The starting design was a 126-residue nanobody that sat with all three CDR loops against the BRCT domain of DNA ligase from Leuconostoc citreum. Nothing was assayed: the structures and all effects on binding are a model's predictions.

Target sequence: DETSFFYGKKIVLTGKLEKGSRTEATKWLQDHGAQVTGSVSAKTDLLIAGEDAGSKLDKANALGVTVWDEQAFIEAQAKEGTDK

Starting nanobody: QVQLVESGGGPVEAGGSLRLSCAASGRRVFFYSLAWFRQAPGKEREFLSVLGPGGRSTSIADSVKGRFTMSRDPAKITVYLQMNGLKPEDTAVYYCAATNSLSLRRLRIPSEYTDWGQGTQVTVSS

In silico complex, binder last:
């Protein structure tokens, strides 16, 4: 879906998610056109960080990569389902 | 397109405080970064503060750090700029701006923003 906020975004998932699995989150993001990668770089658009996110969170902060927690991701998923 | 309406400006004495509001609306406004800029007479627009989507990513200009605080109403797409310890040098038109960019470095650049409010005047007298 080319109208999705996530379309074309390079996204890293890290840490433990409480409300869903990383596998489910990855599939959802890919279905919405995102590129889910394993490493944070200067080209990363968004890090979604669950519990115990570790060194990837430190790297995202150092590079100025936008970071969402799991709740922010859940809210964004809900907003994607609303056509306003 | 995001519509932005600033309010809360006005005259204030040096040392005083003001809280500016920016009401944002429009399609997919949740996904926008919202920022405050200001423009004093004869000067270019100056970045003050930005909140990314979901209110997680923040940045604030060194020139106002410790005096200005940006916040968001979680129930509405409204952002605030709390300004304390105001000085005559803070006199300016204050603008709210919106973009769907996620890059925190680029969010300090006025040309990165696609939607702007009309501005609200803050005048600080000694």
């Amino acid at each position: 879906d080319e109208t999705s906020f996530f379309y074309g975004k390079k996204i890293v998932l890290t840490g433990k998610l409480e409300k869903g699995s990383r596998t489910e989150a990855t599939k959802w993001l890919q279905d919405h056109g995102a590129q889910v990668t394993g490493s944070v770089s200067a080209k990363t658009d968004l890090l979604i960080a669950g519990e115990d996110a570790g060194s990837k969170l430190d790297k995202a902060n150092a590079l100025g990569v936008t970071v969402w927690d799991e709740q922010a991701f859940i809210e964004a998923q809900a907003k994607e389902g609303t056509d306003k | 397109q995001v519509q932005l309406v600033e309010s809360g400006g006005g005259p204030v004495e040096a040392g005083g405080s003001l809280r500016l509001s920016c009401a944002a609306s429009g399609r997919r406004v949740f996904f926008y970064s919202l920022a405050w800029f200001r423009q004093a007479p004869g000067k270019e627009r100056e970045f003050l503060s930005v909140l990314g989507p979901g209110g997680r990513s923040t940045s604030i200009a060194d020139s106002v750090k410790g005096r200005f605080t940006m916040s968001r109403d979680p129930a509405k797409i409204t952002v605030y700029l709390q300004m304390n310890g105001l000085k005559p040098e803070d006199t300016a038109v204050y603008y709210c701006a919106a973009t769907n960019s996620l890059s925190l470095r680029r969010l300090r650049i006025p040309s990165e923003y696609t939607d702007w409010g009309q501005g609200t005047q803050v005048t600080v007298s000694s």

Numbering runs sequentially along each chain, not by an antibody scheme. In CDR1, F31 lay against the target's F5, A76, K79 and E80, with F30 alongside on the helical residues E75, A76 and K79. Binder R28 formed a salt bridge with target E80, and R27 reached the terminal K84. In CDR2, P53 rested on target W68, R56 paired with D69, and S57 hydrogen-bonded to the backbone of V67. From CDR3, L102 nestled among target F5, K9 and D45 while its backbone bonded to T66, and L104 leaned on G64. This design was the first baseline, the best so far on which each mutant was built and against which it was judged.

R28V+S57Y likely made the nanobody a looser binder than the baseline, according to the prediction. Valine could not replace the arginine's salt bridge to target E80, and tyrosine put a large ring where serine had bonded to the V67 backbone. The mutant could not be placed reliably, so either explanation remained a guess. Neither change was kept.

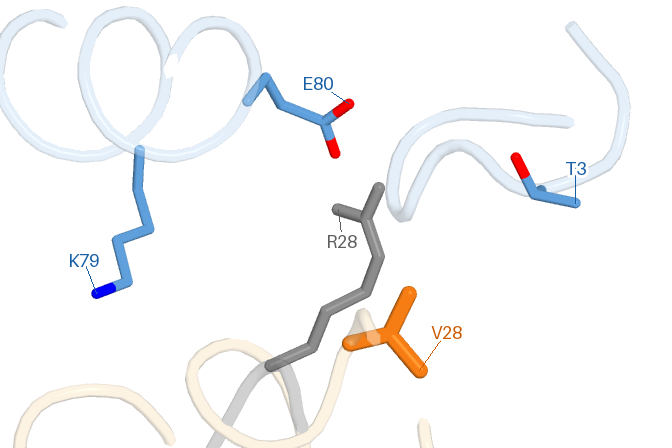
R28V is shown with the old side chain in gray, the new one in orange, and target T3, K79 and E80 in blue. Here and below, any dashes link polar atoms that lie close in one sampled model; some don't hold up in repeat predictions, and the text doesn't count them.

Carrying S103N, the binder roughly matched the baseline in predicted binding. The CDR3 serine had made no lasting contact, and the asparagine only grazed target G64, while neighbouring L104 lost its packing there. The baseline stayed as it was.

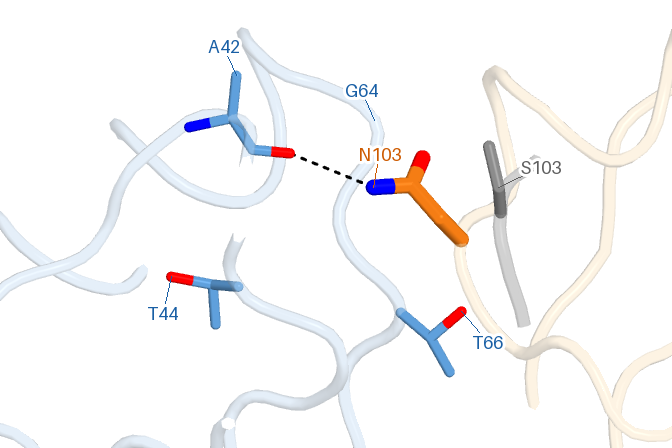
S103N is shown near target A42, T44, G64 and T66.

Predicted binding by the G54I+S103N mutant surpassed that of the baseline. Where glycine had offered nothing, isoleucine reached from CDR2 onto target W68, E75 and A76, whose ring and aliphatic carbons suit a hydrophobic side chain. Binder F30 gave up E75 and A76. In CDR3, N103 only brushed the target, but L104 gained a main-chain hydrogen bond with G64, and R105 engaged A62 and L63. Since S103N alone had done little, I54 probably drove the gain, though the two may have cooperated. Both were carried forward.

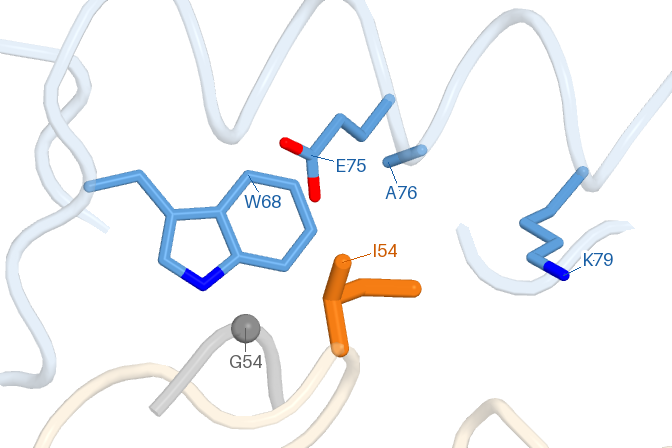
G54I is shown with target W68, E75, A76 and K79.

Per the model, R56G+R105K moved binding upward from the baseline. By now R56 had lain on target W68 and A72 and formed salt bridges with D69 and E75, all of which glycine surrendered. K105 preserved the arginine's contacts with target A62 and L63. Elsewhere, the backbone of binder P53 gained a hydrogen bond to W68, and N103 settled onto G64. Shedding the long side chain may have let CDR2 seat better, and exposed salt bridges often contribute little, but the changes were not tested separately. Both entered the baseline.

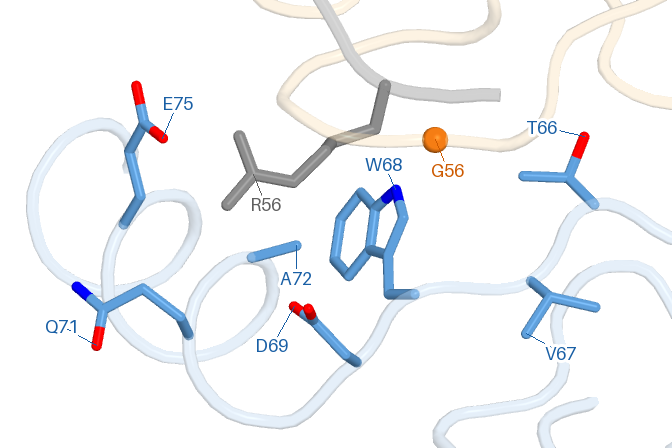
R56G is shown with target residues including W68, D69, A72 and E75.

In this model, F31L+L102I appeared to leave the nanobody far worse at binding. L31 kept target F5, A76 and K79 but no longer reached E80. I102 held F5 but traded K9 and D45 for L46. Hydrogen bonds from binder P53, S57 and N103 also disappeared, although R28 and N100 made new ones. Reshaping both side chains that met F5 may have shifted the whole interface. The mutant was dropped.

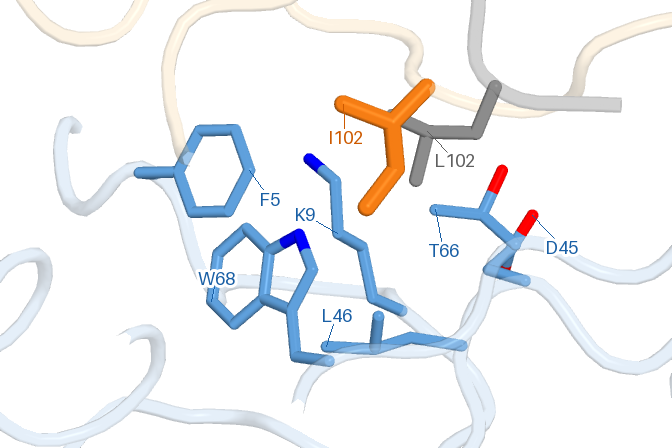
L102I is shown with target F5, K9, D45, L46, T66 and W68.

For L102V+L104I, the computed verdict was strongly detrimental. Both new residues retained the partners of the leucines they replaced, yet N103, between them, lost its hold on target L63 and G64. Valine and isoleucine branch close to the backbone and could have distorted this stretch of CDR3, though the blame could not be assigned to either. Both leucines stayed.

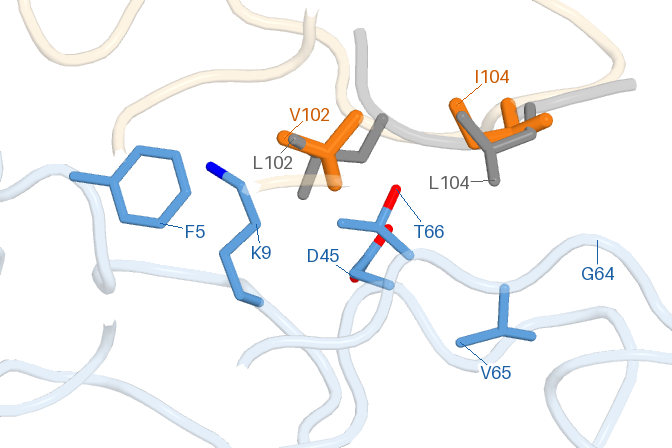
L102V+L104I is shown with target F5, K9, D45, G64, V65 and T66.

F31Y+P53S was predicted to make a much looser binder than the baseline. Tyrosine added a hydroxyl to a ring that had fitted against target F5 and the helix around A76, while serine removed proline's rigidity where the binder backbone bonded to W68. Either might have been costly, but the model found no dependable arrangement to inspect. The pair was discarded.

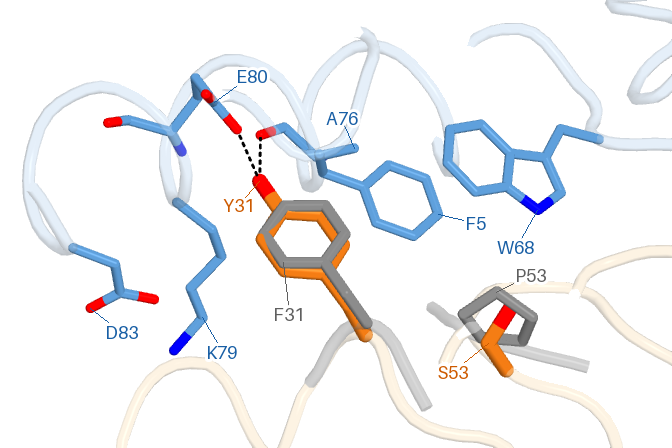
F31Y+P53S is shown with target F5, W68, A76, K79, E80 and D83.

With F30Q+L102A, the modelled binder underperformed the baseline by a wide margin. Glutamine still lay against target K79, as the phenylalanine had. Alanine kept the backbone bond to T66 but was too short to reach F5, K9 and D45, and binder R28 and N103 lost hydrogen bonds. The vacated space at 102 looked the likelier cause. Neither change was retained.

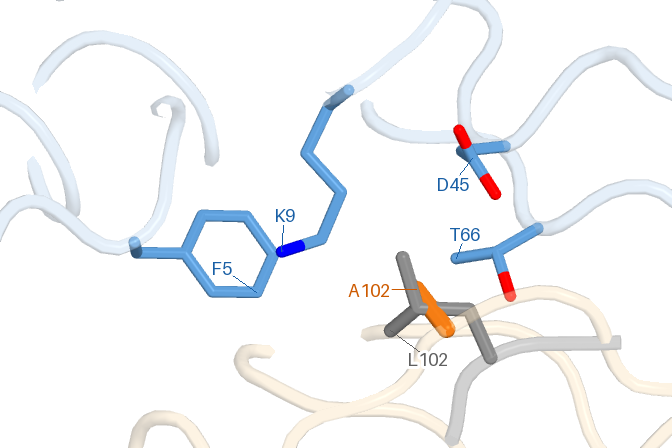
L102A is shown with target F5, K9, D45 and T66.

Computed binding by the S101G mutant exceeded that of the baseline. Neither serine nor glycine made a stable contact from this CDR3 position, and binder N103 actually lost its hydrogen bond to the G64 backbone, so the contacts did not explain the gain. Glycine may have permitted a more comfortable backbone conformation just before L102. The change joined the baseline.

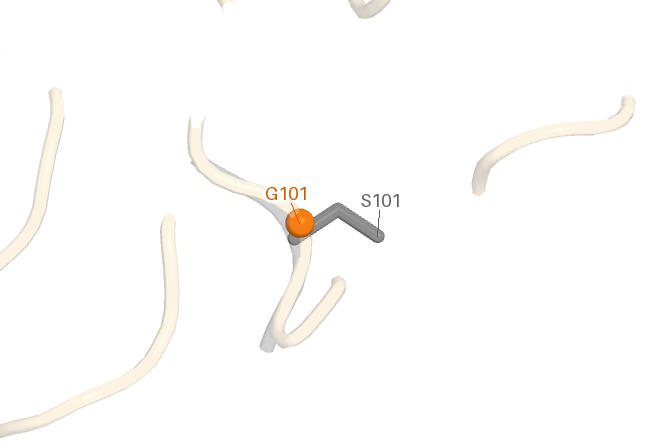
S101G is shown with no target residue near enough to be drawn.

After K105H, predicted binding moved neither up nor down to speak of. Histidine rested on target L63 and G64, as lysine had, and added hydrogen bonds to the backbone of A62 and G64. Such bonds may merely replace those made with water. Lysine was retained.

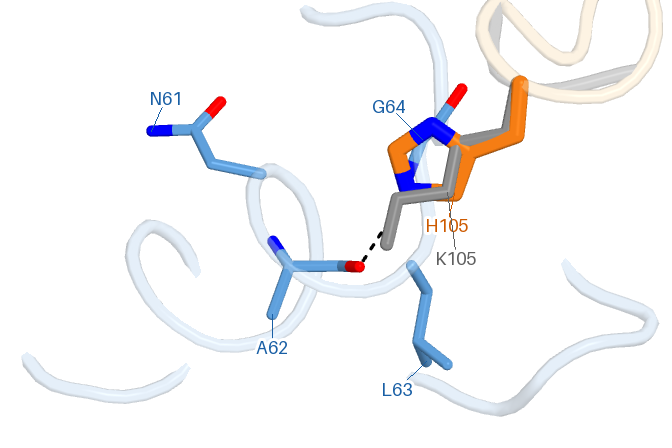
K105H is shown with target N61, A62, L63 and G64.

G52S+P53L appeared, in the model, to leave the binder much poorer at holding the target. S52 skimmed target T66, as glycine had. L53 made no persistent contact, and the backbone bond to W68 passed from position 53 to I54. Binder S57 lost its main-chain pairing with V67, although L102 gained packing on T66. The glycine and proline plausibly set the shape of CDR2, and both stayed.

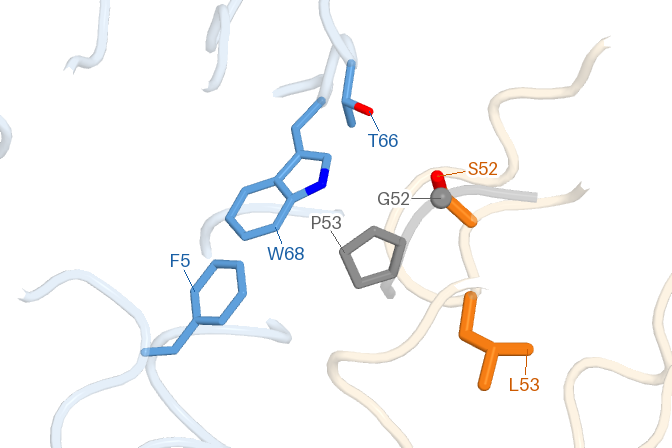
G52S+P53L is shown with target F5, T66 and W68.

The predicted effect of K105V was inconsequential. The short valine made only glancing contact with target L63 and G64, where lysine had lain against both. Apparently neither that packing nor the positive charge mattered much, and the baseline was unchanged.

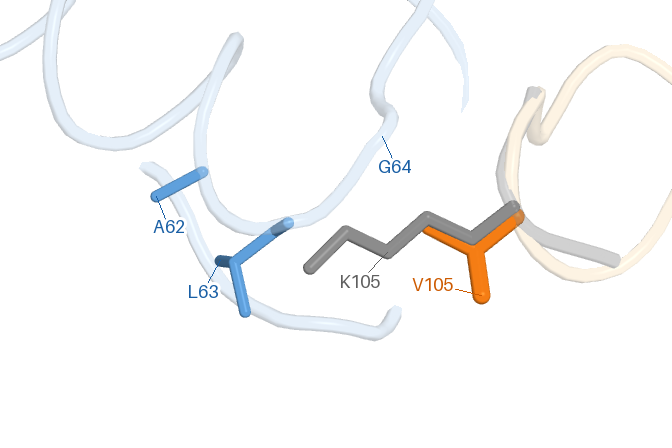
K105V is shown with target A62, L63 and G64.

L102M was expected to make the binder neither tighter nor looser than the baseline. Methionine preserved leucine's contacts with target F5, K9 and D45 and its backbone bond, and spread onto L46 and T66. A flexible hydrophobic chain of similar volume seemed to fit, though its extra reach bought nothing evident. Leucine remained.

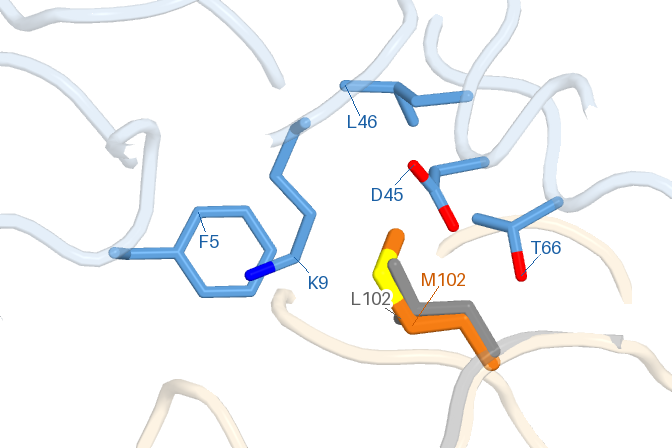
L102M is shown with target F5, K9, D45, L46 and T66.

Bearing L102F, the binder fell far short of the baseline in predicted binding. Phenylalanine kept all of leucine's target partners and added packing on T66, so the contacts alone gave no explanation. Set beside methionine, the result suggested that a rigid, bulky ring could touch the same residues without fitting among them. It was rejected.

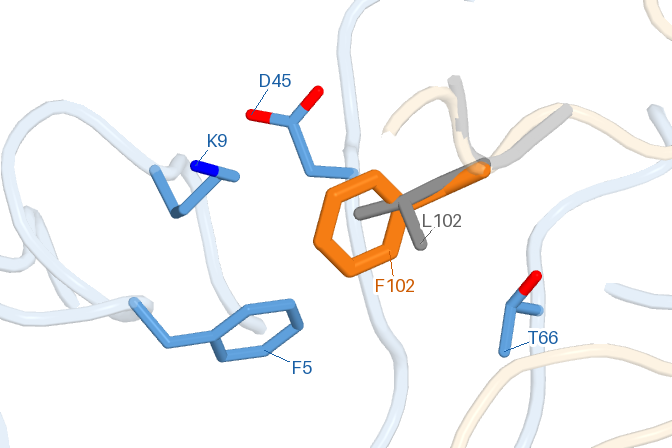
L102F is shown with target F5, K9, D45 and T66.

Modelled binding by R27S+F30Q resembled that of the baseline. Binder position 27 only brushed target D83 with either side chain, and Q30 took over the ring's contact with K79. This tolerance of glutamine also pointed to L102A as the main problem in the earlier F30Q+L102A mutant. Neither change was adopted.

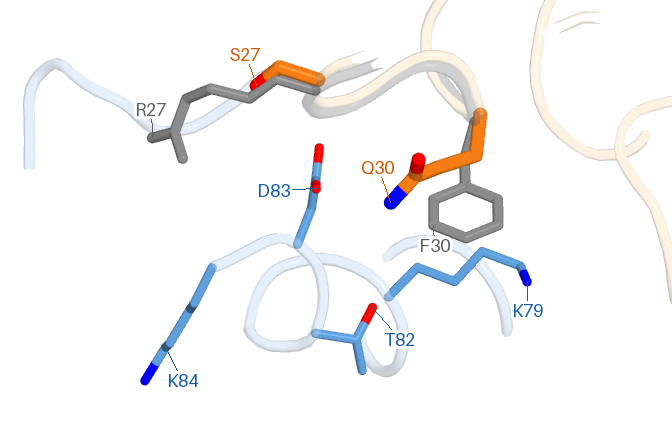
R27S+F30Q is shown with target K79, T82, D83 and K84.

By the model's account, F31T+K105P sent binding sharply downward. Small, polar threonine replaced the ring that had spanned target F5, A76, K79 and E80, while proline constrained the CDR3 backbone beside L63 and G64. No trustworthy complex emerged. Losing the ring was an obvious suspect, but tolerance of other side chains at 105 need not extend to proline. The mutant was set aside.

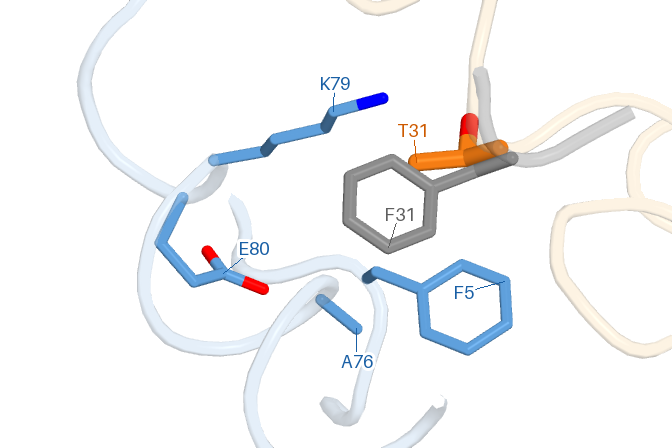
F31T is shown with target F5, A76, K79 and E80.

In the prediction, R28K+K105L left the nanobody no better or worse at binding. K28 gave up the arginine's salt bridge to target E80 and its contacts with K84, finding T3 and D83 instead. L105 covered L63 and G64, as lysine had. The ends of the target chain seemed to offer alternative partners for a long basic residue at 28. The baseline stood.

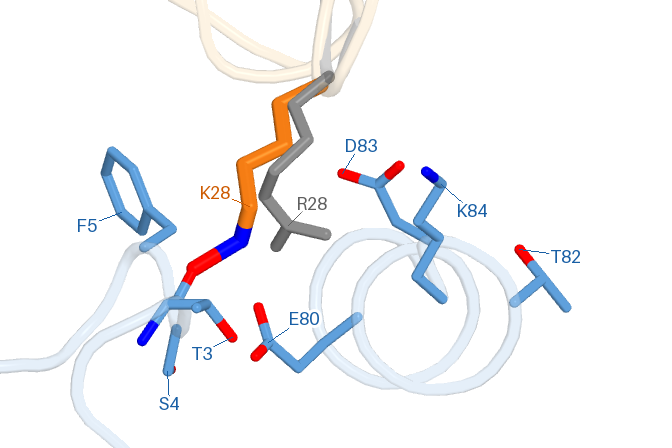
R28K is shown with target residues including T3, E80, D83 and K84.

For F30Y+K105L, the computed verdict was neutral. Tyrosine lay on target K79 just as phenylalanine had, and leucine again reproduced lysine's packing on L63 and G64. Both sites appeared to accept varied chemistry, and neither change was taken up.

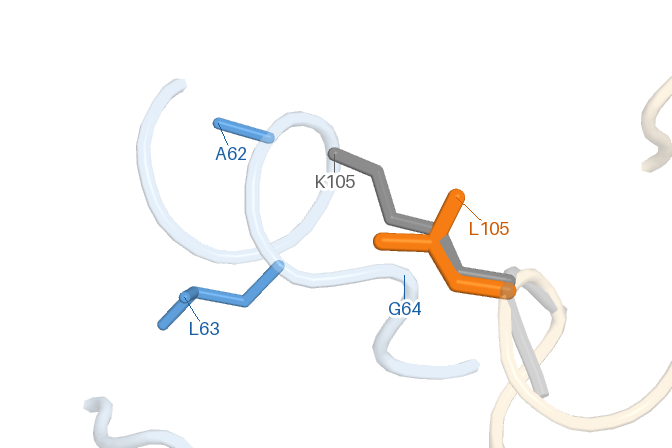
K105L is shown with target A62, L63 and G64.

The best design overall was therefore G54I+R56G+S101G+N103 with lysine at 105, or in full G54I+R56G+S101G+S103N+R105K. It was predicted to bind far better than the starting nanobody, with a confidently modelled interface.

Final nanobody: QVQLVESGGGPVEAGGSLRLSCAASGRRVFFYSLAWFRQAPGKEREFLSVLGPIGGSTSIADSVKGRFTMSRDPAKITVYLQMNGLKPEDTAVYYCAATNGLNLKRLRIPSEYTDWGQGTQVTVSS

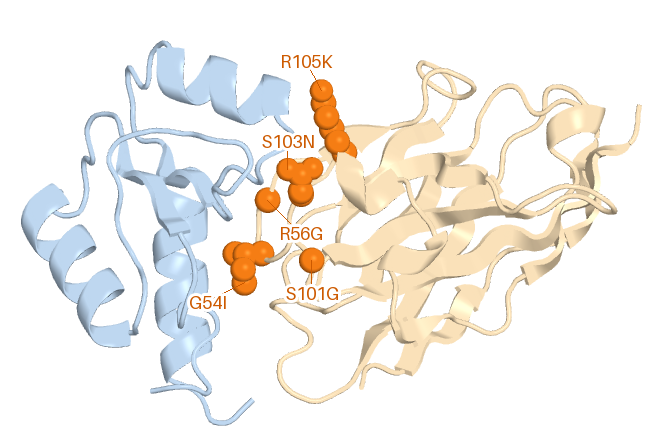
The whole final complex is shown with the target in pale blue, the binder in pale orange, and the side chains that differ from the start as orange spheres.

Against this target, the predictions favor a binder that covers the surface around F5, W68 and A76 with closely fitting hydrophobic side chains and hydrogen-bonds along the stretch from L63 to W68. Binder position 102 does best with leucine or methionine. Phenylalanine there was strongly disfavored on its own, as was every pair containing alanine, valine or isoleucine at that site. Isoleucine is favored over glycine at 54, where it bridges target W68 and the adjoining helix. Phenylalanine at 31 and proline at 53 are best left alone, since every mutant that replaced either fared far worse, although each carried a second change.

Around these anchors, the predictions favor glycine at 101 and, on the evidence of paired changes only, glycine at 52 and 56, serine at 57 and leucine at 104. A long basic side chain is the safer choice at 28. Positions 27, 30 and 105 accept varied side chains, though proline at 105 is best avoided. Extra contacts alone did not ensure better predicted binding, so added bulk at the anchors, or anything that disturbs the backbones of CDR2 and CDR3, deserves caution.